# Mutations in a minibinder against demethylmenaquinone methyltransferase

The target was a bacterial demethylmenaquinone methyltransferase.

Target sequence: MSNVFPTEKTDTAHLAWEKRWQTEEGRADWLRANEGVSTLIGKFQQAERTRALDIGCGVGRHALAFARAGFETHAIDLSEAGLAQLQESANAGGLNIATHLAPMTELPFESGTFDYVLSFNVIYHGDPTVVQKAISEIARVLKPGGIYQGTMLSKRNSNFGIGREIAPDTWVKDGEDDKNHPHFYCCAAELVDLFDDFELSYLEDKEHRKPGSWHWHMIAEAKQ

Starting binder: TKRITIEVDADDSLEAVAEAAARARFPGFKIISDPFPRDDDEVVVVIQDPEDGWIRVITFRRRR

Co-folded model of the target and the binder:
Amino acid sequence: MSNVFPTEKTDTAHLAWEKRWQTEEGRADWLRANEGVSTLIGKFQQAERTRALDIGCGVGRHALAFARAGFETHAIDLSEAGLAQLQESANAGGLNIATHLAPMTELPFESGTFDYVLSFNVIYHGDPTVVQKAISEIARVLKPGGIYQGTMLSKRNSNFGIGREIAPDTWVKDGEDDKNHPHFYCCAAELVDLFDDFELSYLEDKEHRKPGSWHWHMIAEAKQ
Amino acid sequence: TKRITIEVDADDSLEAVAEAAARARFPGFKIISDPFPRDDDEVVVVIQDPEDGWIRVITFRRRR
């Protein structure tokens, strides 16, 4: 007996995030760069790597950090409000950031463009097909030996298994603003398989500030 | 990512044998996750080498 899942699109998270970016209250928690991202930026400066992409950049806390560190910075999101806020912040800071309105499943860049690609709390917003496509696009746009840093949702996450399973390991919690769109969860073995085009050099299951908010944090090198 | 297959004798839970074998065979390595069953005869453990930081995937296979 086969599982029957809805045929609805699962790449709808941008609708909720667009709404969040339109208000000062929605933006407030997303203005500071993640400490792990800041640490890796420091290592790249010492190695003089030059081109960076922030996927699902939102209001651009990480893109701004890249630009301040001297990277040629590209930022991509499906939220017009987020990108507008990012460009406003970049202009105010005298920073040059190229913004792009595009989906993570179809990155508007040639293969082998970037030294560093970041997706922080982004690519798990979809079913396994969407997630696999996003990972494939990340691998494609990275230079051989280029570095990916990102997060995935852990099956230790308290939201795993809660709500409706709309695709394999993909859940929606109806009635919650930040969880009423698809979220894909994985264990370590599944994550390593999903990132088969990479060599992982760091993988840790971390609990974020909200109790039960477990995420895989990874750093990986593109094989190509 | 480096992948290694190790055959083990397991009359009981392969998961329990695999966890013990991972600790015994890779002392000092960080175990990233609980053993993950792939099928009846294989369990996967993901570990990290403390010396170089690289992730390694160990498949423990039940010896026939």
């Amino acid at each position: 007996m086969s599982n029957v899942f809805p045929t609805e699109k699962t790449d709808t998270a941008h609708l909720a995030w667009e709404k969040r970016w339109q208000t000062e209250e929605g933006r407030a928690d997303w203005l500071r760069a993640n400490e792990g991202v800041s640490t890796l930026i420091g290592k790249f400066q010492q190695a003089e790597r030059t081109r960076a992409l922030d996927i699902g950049c939102g209001v651009g806390r990480h893109a701004l950090a890249f630009a301040r560190a001297g990277f040629e910075t590209h930022a991509i999101d499906l939220s017009e409000a987020g990108l507008a806020q990012l460009q406003e912040s970049a202009n105010a800071g005298g920073l040059n950031i190229a913004t792009h309105l595009a989906p993570m499943t179809e990155l508007p860049f040639e293969s082998g463009t970037f030294d560093y690609v970041l997706s922080f709390n982004v690519i798990y917003h979809g079913d396994p097909t969407v997630v696999q496509k996003a990972i494939s696009e990340i691998a494609r746009v990275l230079k051989p030996g280029g570095i990916y840093q990102g997060t995935m949702l852990s099956k230790r996450n308290s939201n795993f298994g809660i709500g409706r399973e709309i695709a394999p390991d993909t859940w929606v919690k109806d009635g919650e603003d930040d969880k009423n769109h698809p979220h894909f969860y994985c264990c370590a073995a599944e994550l390593v398989d999903l990132f088969d085009d990479f060599e992982l050099s760091y993988l840790e299951d971390k609990e974020h500030r909200k109790p039960g908010s477990w995420h895989w944090h990874m750093i990986a090198e593109a094989k190509q | 990512t480096k992948r290694i297959t190790i055959e083990v004798d397991a009359d009981d839970s392969l998961e329990a044998v695999a966890e013990a074998a991972a600790r015994a065979r890779f002392p000092g390595f960080k175990i990233i996750s609980d053993p993950f069953p792939r099928d009846d005869d294989e369990v996967v453990v993901v570990i990290q080498d403390p010396e170089d930081g690289w992730i390694r995937v160990i498949t423990f296979r039940r010896r026939r």

All structures and binding outcomes here were computed, not measured.

## R3->Y/K30->R/V46->M/G53->Y

In the starting binder, the first reference, R3 formed salt bridges with target D193 and D196, and V46 rested on target A188. K30 grazed target E204, and G53 grazed target S201 and Y202.

Carrying these mutations, the binder was predicted to be severely impaired in binding, and the reference stayed. The mutant had no reliable placement on the target. Losing arginine's charge was a plausible cause, though crowding at position 46 or 53 may have contributed.

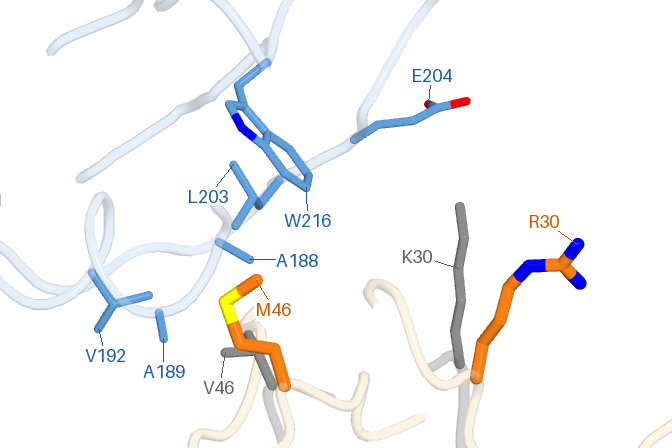
V46->M and K30->R overlaid on the reference pose, with old side chains gray, new ones orange, and target residues including A188, V192 and E204 blue. Throughout, dashed lines are the polar contacts of just the one model drawn; the text follows the consensus of the predictions, so the two can differ.

## I55->T/F60->Y

Binder I55 shared a backbone hydrogen bond with target L200 and packed against target L200, Y202 and L203. F60 had no consistent target contact.

The pair weakened predicted binding and was dropped, with the mutant's contacts left uncertain. Threonine can make the same backbone bond, but being smaller and polar, it probably covered the target's leucines less well. An effect of F60->Y could not be excluded.

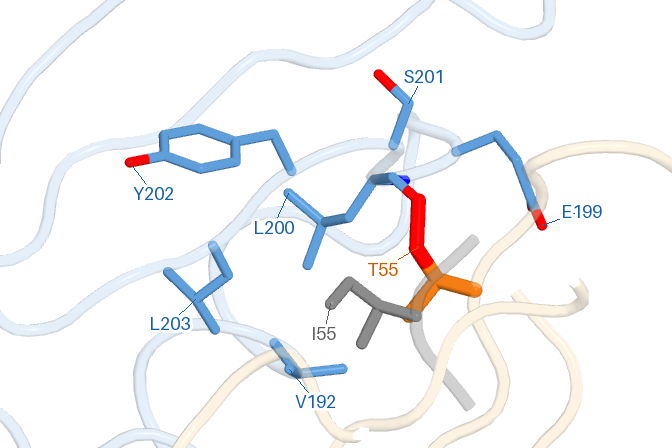
I55->T beside target L200, Y202 and L203.

## F36->H/V57->Y

Binder F36 lay against target C187 and A189, while V57 touched target V192.

With both mutations swapped in, the design ended up a stronger predicted binder and became the reference. H36 kept the phenylalanine's partners. Y57 spread across A189, V192 and D193 of the target helix and hydrogen-bonded to D193. A ring covering small nonpolar residues, with a hydroxyl for the neighboring acid, offered a likely explanation, although neither mutation was tested alone.

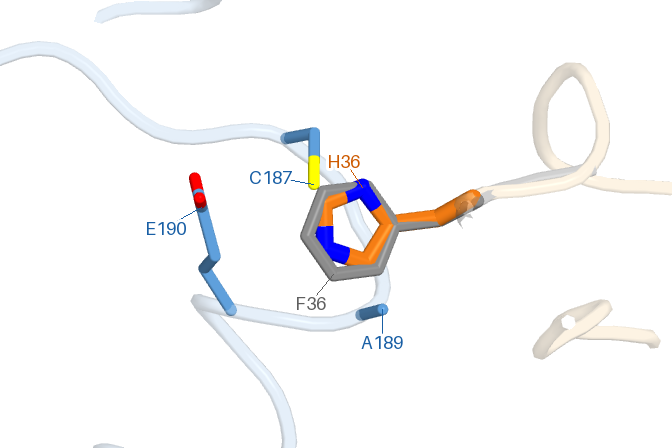
F36->H beside target C187, A189 and E190.

## T1->W/R3->N/I32->M/H36->V

Binder T1 touched target V192 and hydrogen-bonded through its backbone to target F198 and E199. R3 paired with target D193 and D196, I32 packed against target L203 and W216, and H36 met target C187 and A189.

In comparison to the reference, this mutant showed a large loss of predicted affinity and was discarded. No dependable complex emerged. Every mutation altered an interface residue, so the loss may have combined a missing charge with poorer fit at several sites.

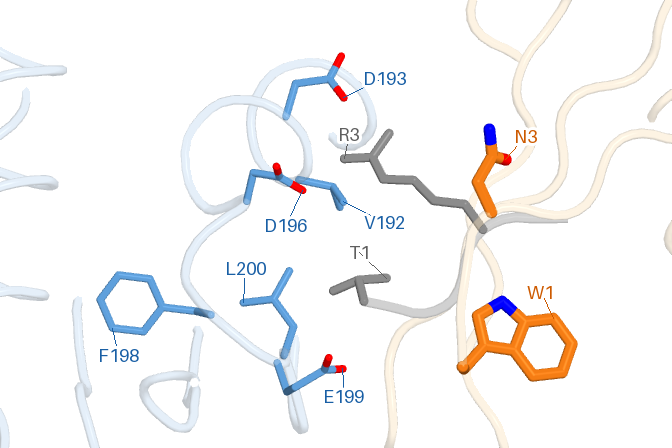
T1->W and R3->N overlaid on the reference pose near target V192, D193, D196 and E199.

## K30->E/H36->F

Binder K30 lay just within reach of target E204, and H36 sat on target C187 and A189.

Carrying both mutations, the binder was computed to bind far more weakly than the reference, which was retained. Its position on the target was unresolved. Phenylalanine had already fitted at position 36 in the starting binder, which cast suspicion on repulsion between E30 and target E204, but losing histidine may also have mattered.

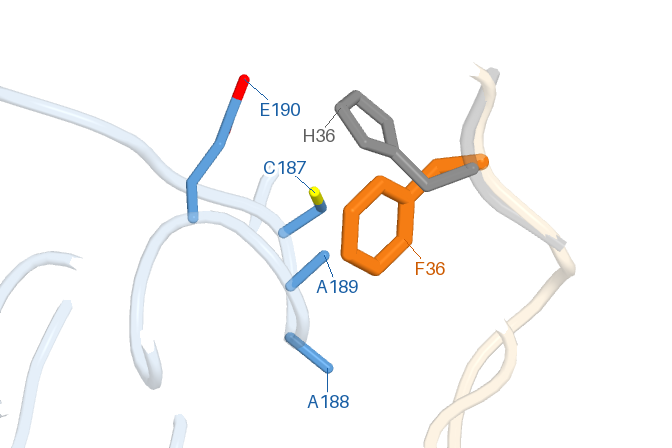
H36->F overlaid on the reference pose near target C187, A189 and E190.

## S33->M/V46->Y

Binder S33 brushed target A188 and W216. V46 now nestled against target A188, A189 and V192.

These mutations sharply weakened modelled binding and were not kept. The new contacts could not be assigned. Both side chains grew, and tyrosine in particular may have been too large for the space valine occupied against the target helix.

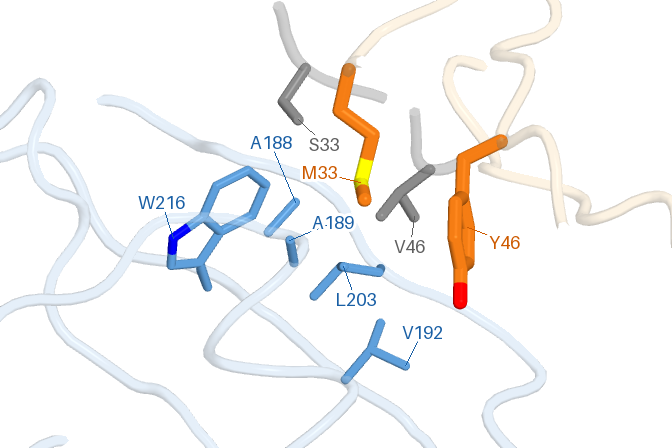
V46->Y and S33->M beside target A188, A189, V192 and W216.

## R3->N/Q48->Y

Binder R3 bridged target D193 and D196, whereas Q48 only skimmed target S201, Y202 and L203 in this reference.

Swapping in the pair left a much weaker predicted binder with no clear docking arrangement, so the reference stood. Asparagine is short and neutral and cannot replace arginine's salt bridges. That reading fitted the earlier R3 mutants, although each carried other changes, as this one did.

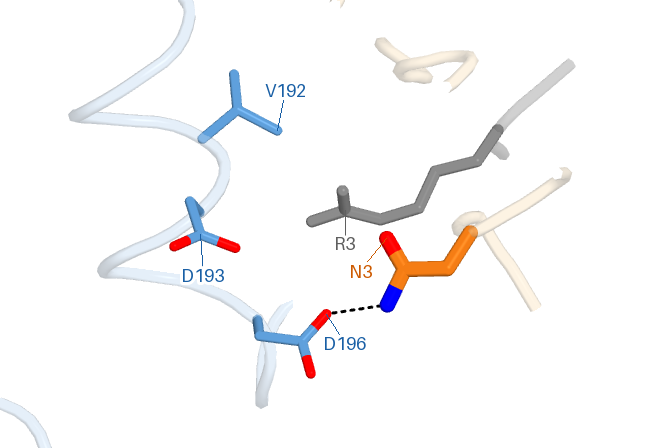
R3->N beside target V192, D193 and D196.

## Q48->D/I55->Y

Binder Q48 lightly touched the target strand from S201 to L203. I55 packed against target L200 and L203, with its backbone bonded to that of L200.

Compared with the reference, the mutant showed a steep drop in expected affinity and was set aside. Its binding geometry was uncertain. Tyrosine's bulk may have pushed the paired backbones apart, while aspartate may have brought an unfavorable charge to an already acidic surface.

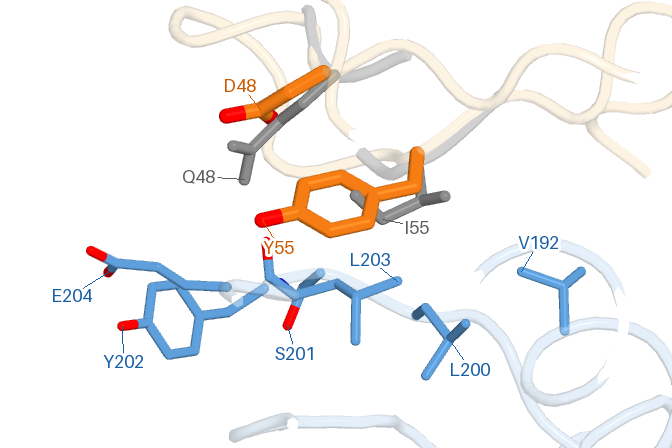
I55->Y and Q48->D overlaid on the reference pose near target L200, S201, L203 and E204.

## E15->A/V17->A/A24->E/R38->K

E15, V17 and A24 belonged to the binder's helix and R38 to its second strand. None touched the target consistently.

Carrying these mutations, the binder improved in predicted binding and became the reference. The new residues made no steady target contacts either, so their contacts did not explain the gain. An indirect effect on the binder's fold was possible.

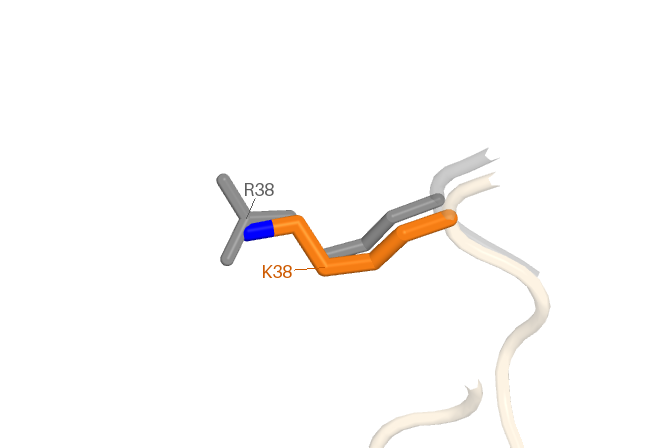
R38->K, with no target residue close enough to be drawn.

## I55->T/Y57->V

Binder I55 covered target L200 and L203. Y57 lay across target A189, V192 and D193, hydrogen-bonding to the aspartate.

The two mutations greatly weakened predicted binding and were rejected. No trustworthy pose remained. Shrinking both residues probably removed packing from the target's strand and helix at once, and valine had no hydroxyl to offer target D193.

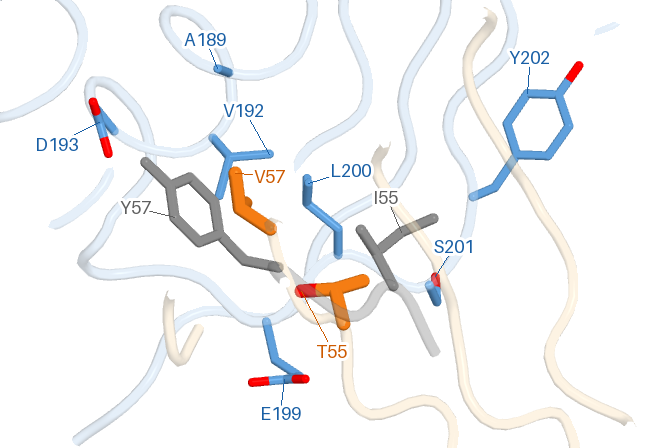
I55->T and Y57->V beside target A189, V192, D193 and L200.

## R3->K/K30->I/S33->M/Q48->R

Binder R3 paired with target D193 and D196, and Q48 hydrogen-bonded to the backbone of target S201 in this reference. K30 had marginal contact with target E204, as did S33 with target A188 and W216.

With these swapped in, the mutant ended up a far weaker binder in the prediction and was dropped. It could not be placed reliably. Lysine preserved the charge at position 3, so either arginine's reach and hydrogen-bonding geometry mattered, or the other mutations caused the loss.

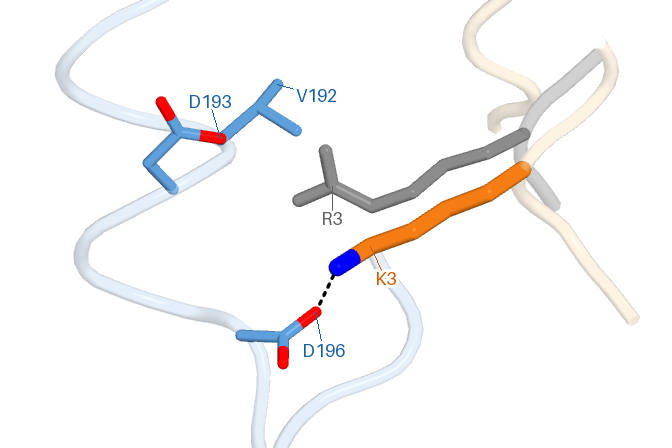
R3->K beside target V192, D193 and D196.

## Q48->R/W54->R

Binder Q48 bonded to the backbone of target S201, and W54 lay over target E199, L200, S201 and E221.

Relative to the reference, the mutant showed a large loss of computed affinity and was not carried forward. Its interface was undefined. Despite the nearby target glutamates, added positive charge apparently could not make up for tryptophan's broad, flat surface, glutamine's hydrogen bond, or both.

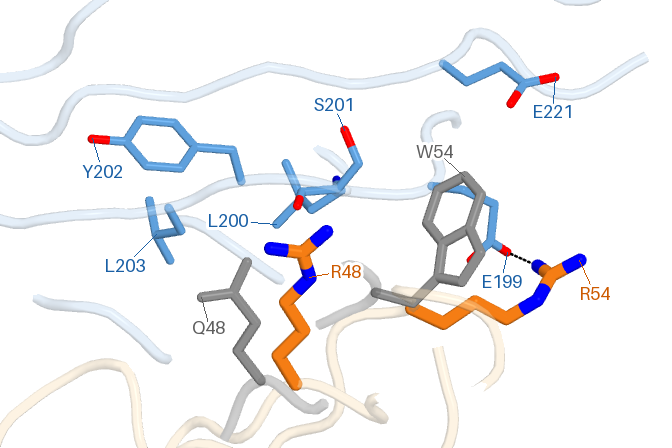
W54->R and Q48->R beside target E199, L200, S201 and E221.

## S13->N/S33->G

Both serines sat in binder loops. S13 had no regular target partner, and S33 made glancing contact with target A188 and W216.

Carrying this pair, the binder was improved in modelled binding and became the reference. N13 gained no steady contact, and G33 only brushed target W216. Elsewhere in this design, binder K38 formed a salt bridge with target D193. Glycine may have let the loop settle more comfortably, but contacts at the mutated sites did not account for the gain.

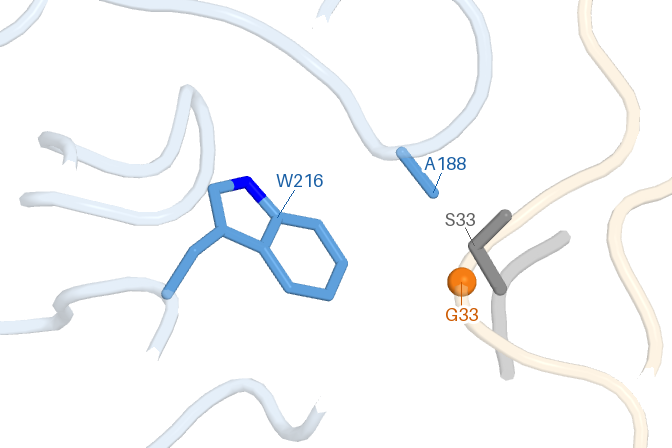
S33->G beside target A188 and W216.

## K2->R/I32->L/H36->F/Y57->R

Binder K2 grazed target E199, I32 packed against target L203 and W216, and H36 met target C187, A189 and E190. Y57 covered target A189 and V192 and bonded to target D193.

These mutations weakened predicted binding by a wide margin, and the reference stayed. R2 and F36 kept their predecessors' contacts, but L32 lost target W216. R57 still touched target V192 and formed a salt bridge with D193, yet it lost A189, and binder K38 lost its own bridge to that aspartate. The mutant seemed to have traded one salt bridge for another while giving up nonpolar packing.

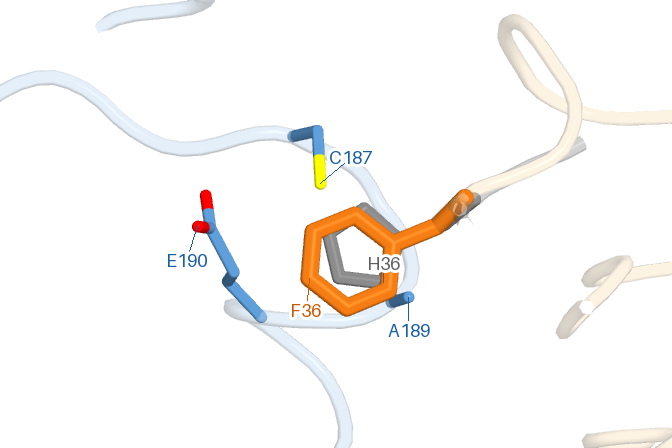
H36->F beside target C187, A189 and E190.

## T1->I/K2->R/V44->I/I55->R

Binder T1 touched target V192 and hydrogen-bonded to target F198, E199 and L200, while K2 skimmed E199. V44 rested on target A189, and I55 on target L200 and L203.

Swapping in this set gave a much weaker predicted binder, which was discarded. No credible bound arrangement was found. Isoleucine lacked threonine's hydroxyl for the target L200 backbone, and R55 would have put a charge against the target's leucines. Either could have contributed, as could crowding at position 44.

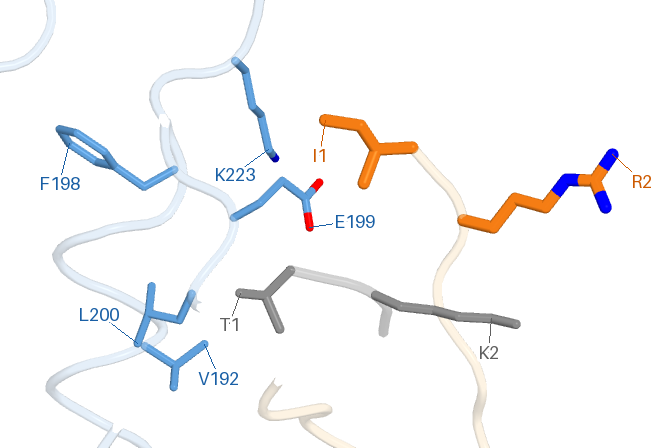
T1->I and K2->R overlaid on the reference pose near target V192, F198, E199 and L200.

## S13->N/E15->A/V17->A/A24->E/S33->G/F36->H/R38->K/V57->Y

The best design combined these retained mutations. It was predicted to bind far better than the starting binder, with a confidently modelled interface.

Final binder: TKRITIEVDADDNLAAAAEAAARERFPGFKIIGDPHPKDDDEVVVVIQDPEDGWIRYITFRRRR

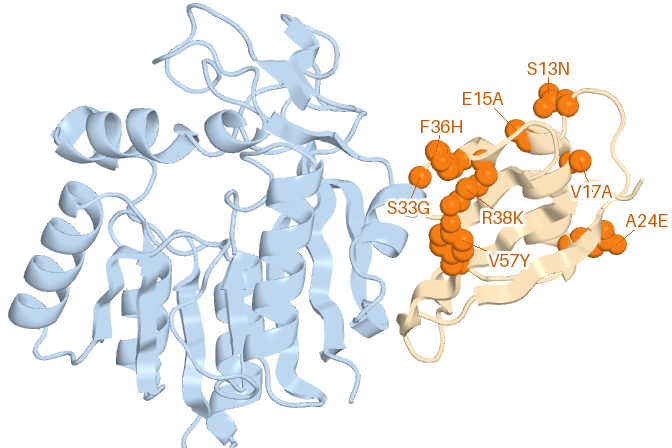
The final complex, with the target pale blue, the binder pale orange, and side chains that differ from the start as orange spheres.

The predictions favored a binder that covered both the target helix around A188 to D193 and the adjacent target strand, F198 to L203. Against the helix, they favored compact valines at binder positions 44 and 46, with H36 and Y57 supplying rings and Y57 a hydrogen bond. Target D193 and D196 were best matched by binder R3, with K38 also reaching D193.

Along the target strand, the preferred binder offered hydrogen bonds from T1, Q48 and the I55 backbone, a broad aromatic face at W54, and branched nonpolar side chains at I55 and I32 for target L200, L203 and W216.

The predictions disfavored mutants that replaced R3, made position 55 polar or bulky, enlarged position 33 or 46, or exchanged the rings at 54 or 57 for arginine. Because mutations always came in groups, these preferences remained inferences, and some predicted gains came from residues with little or no target contact.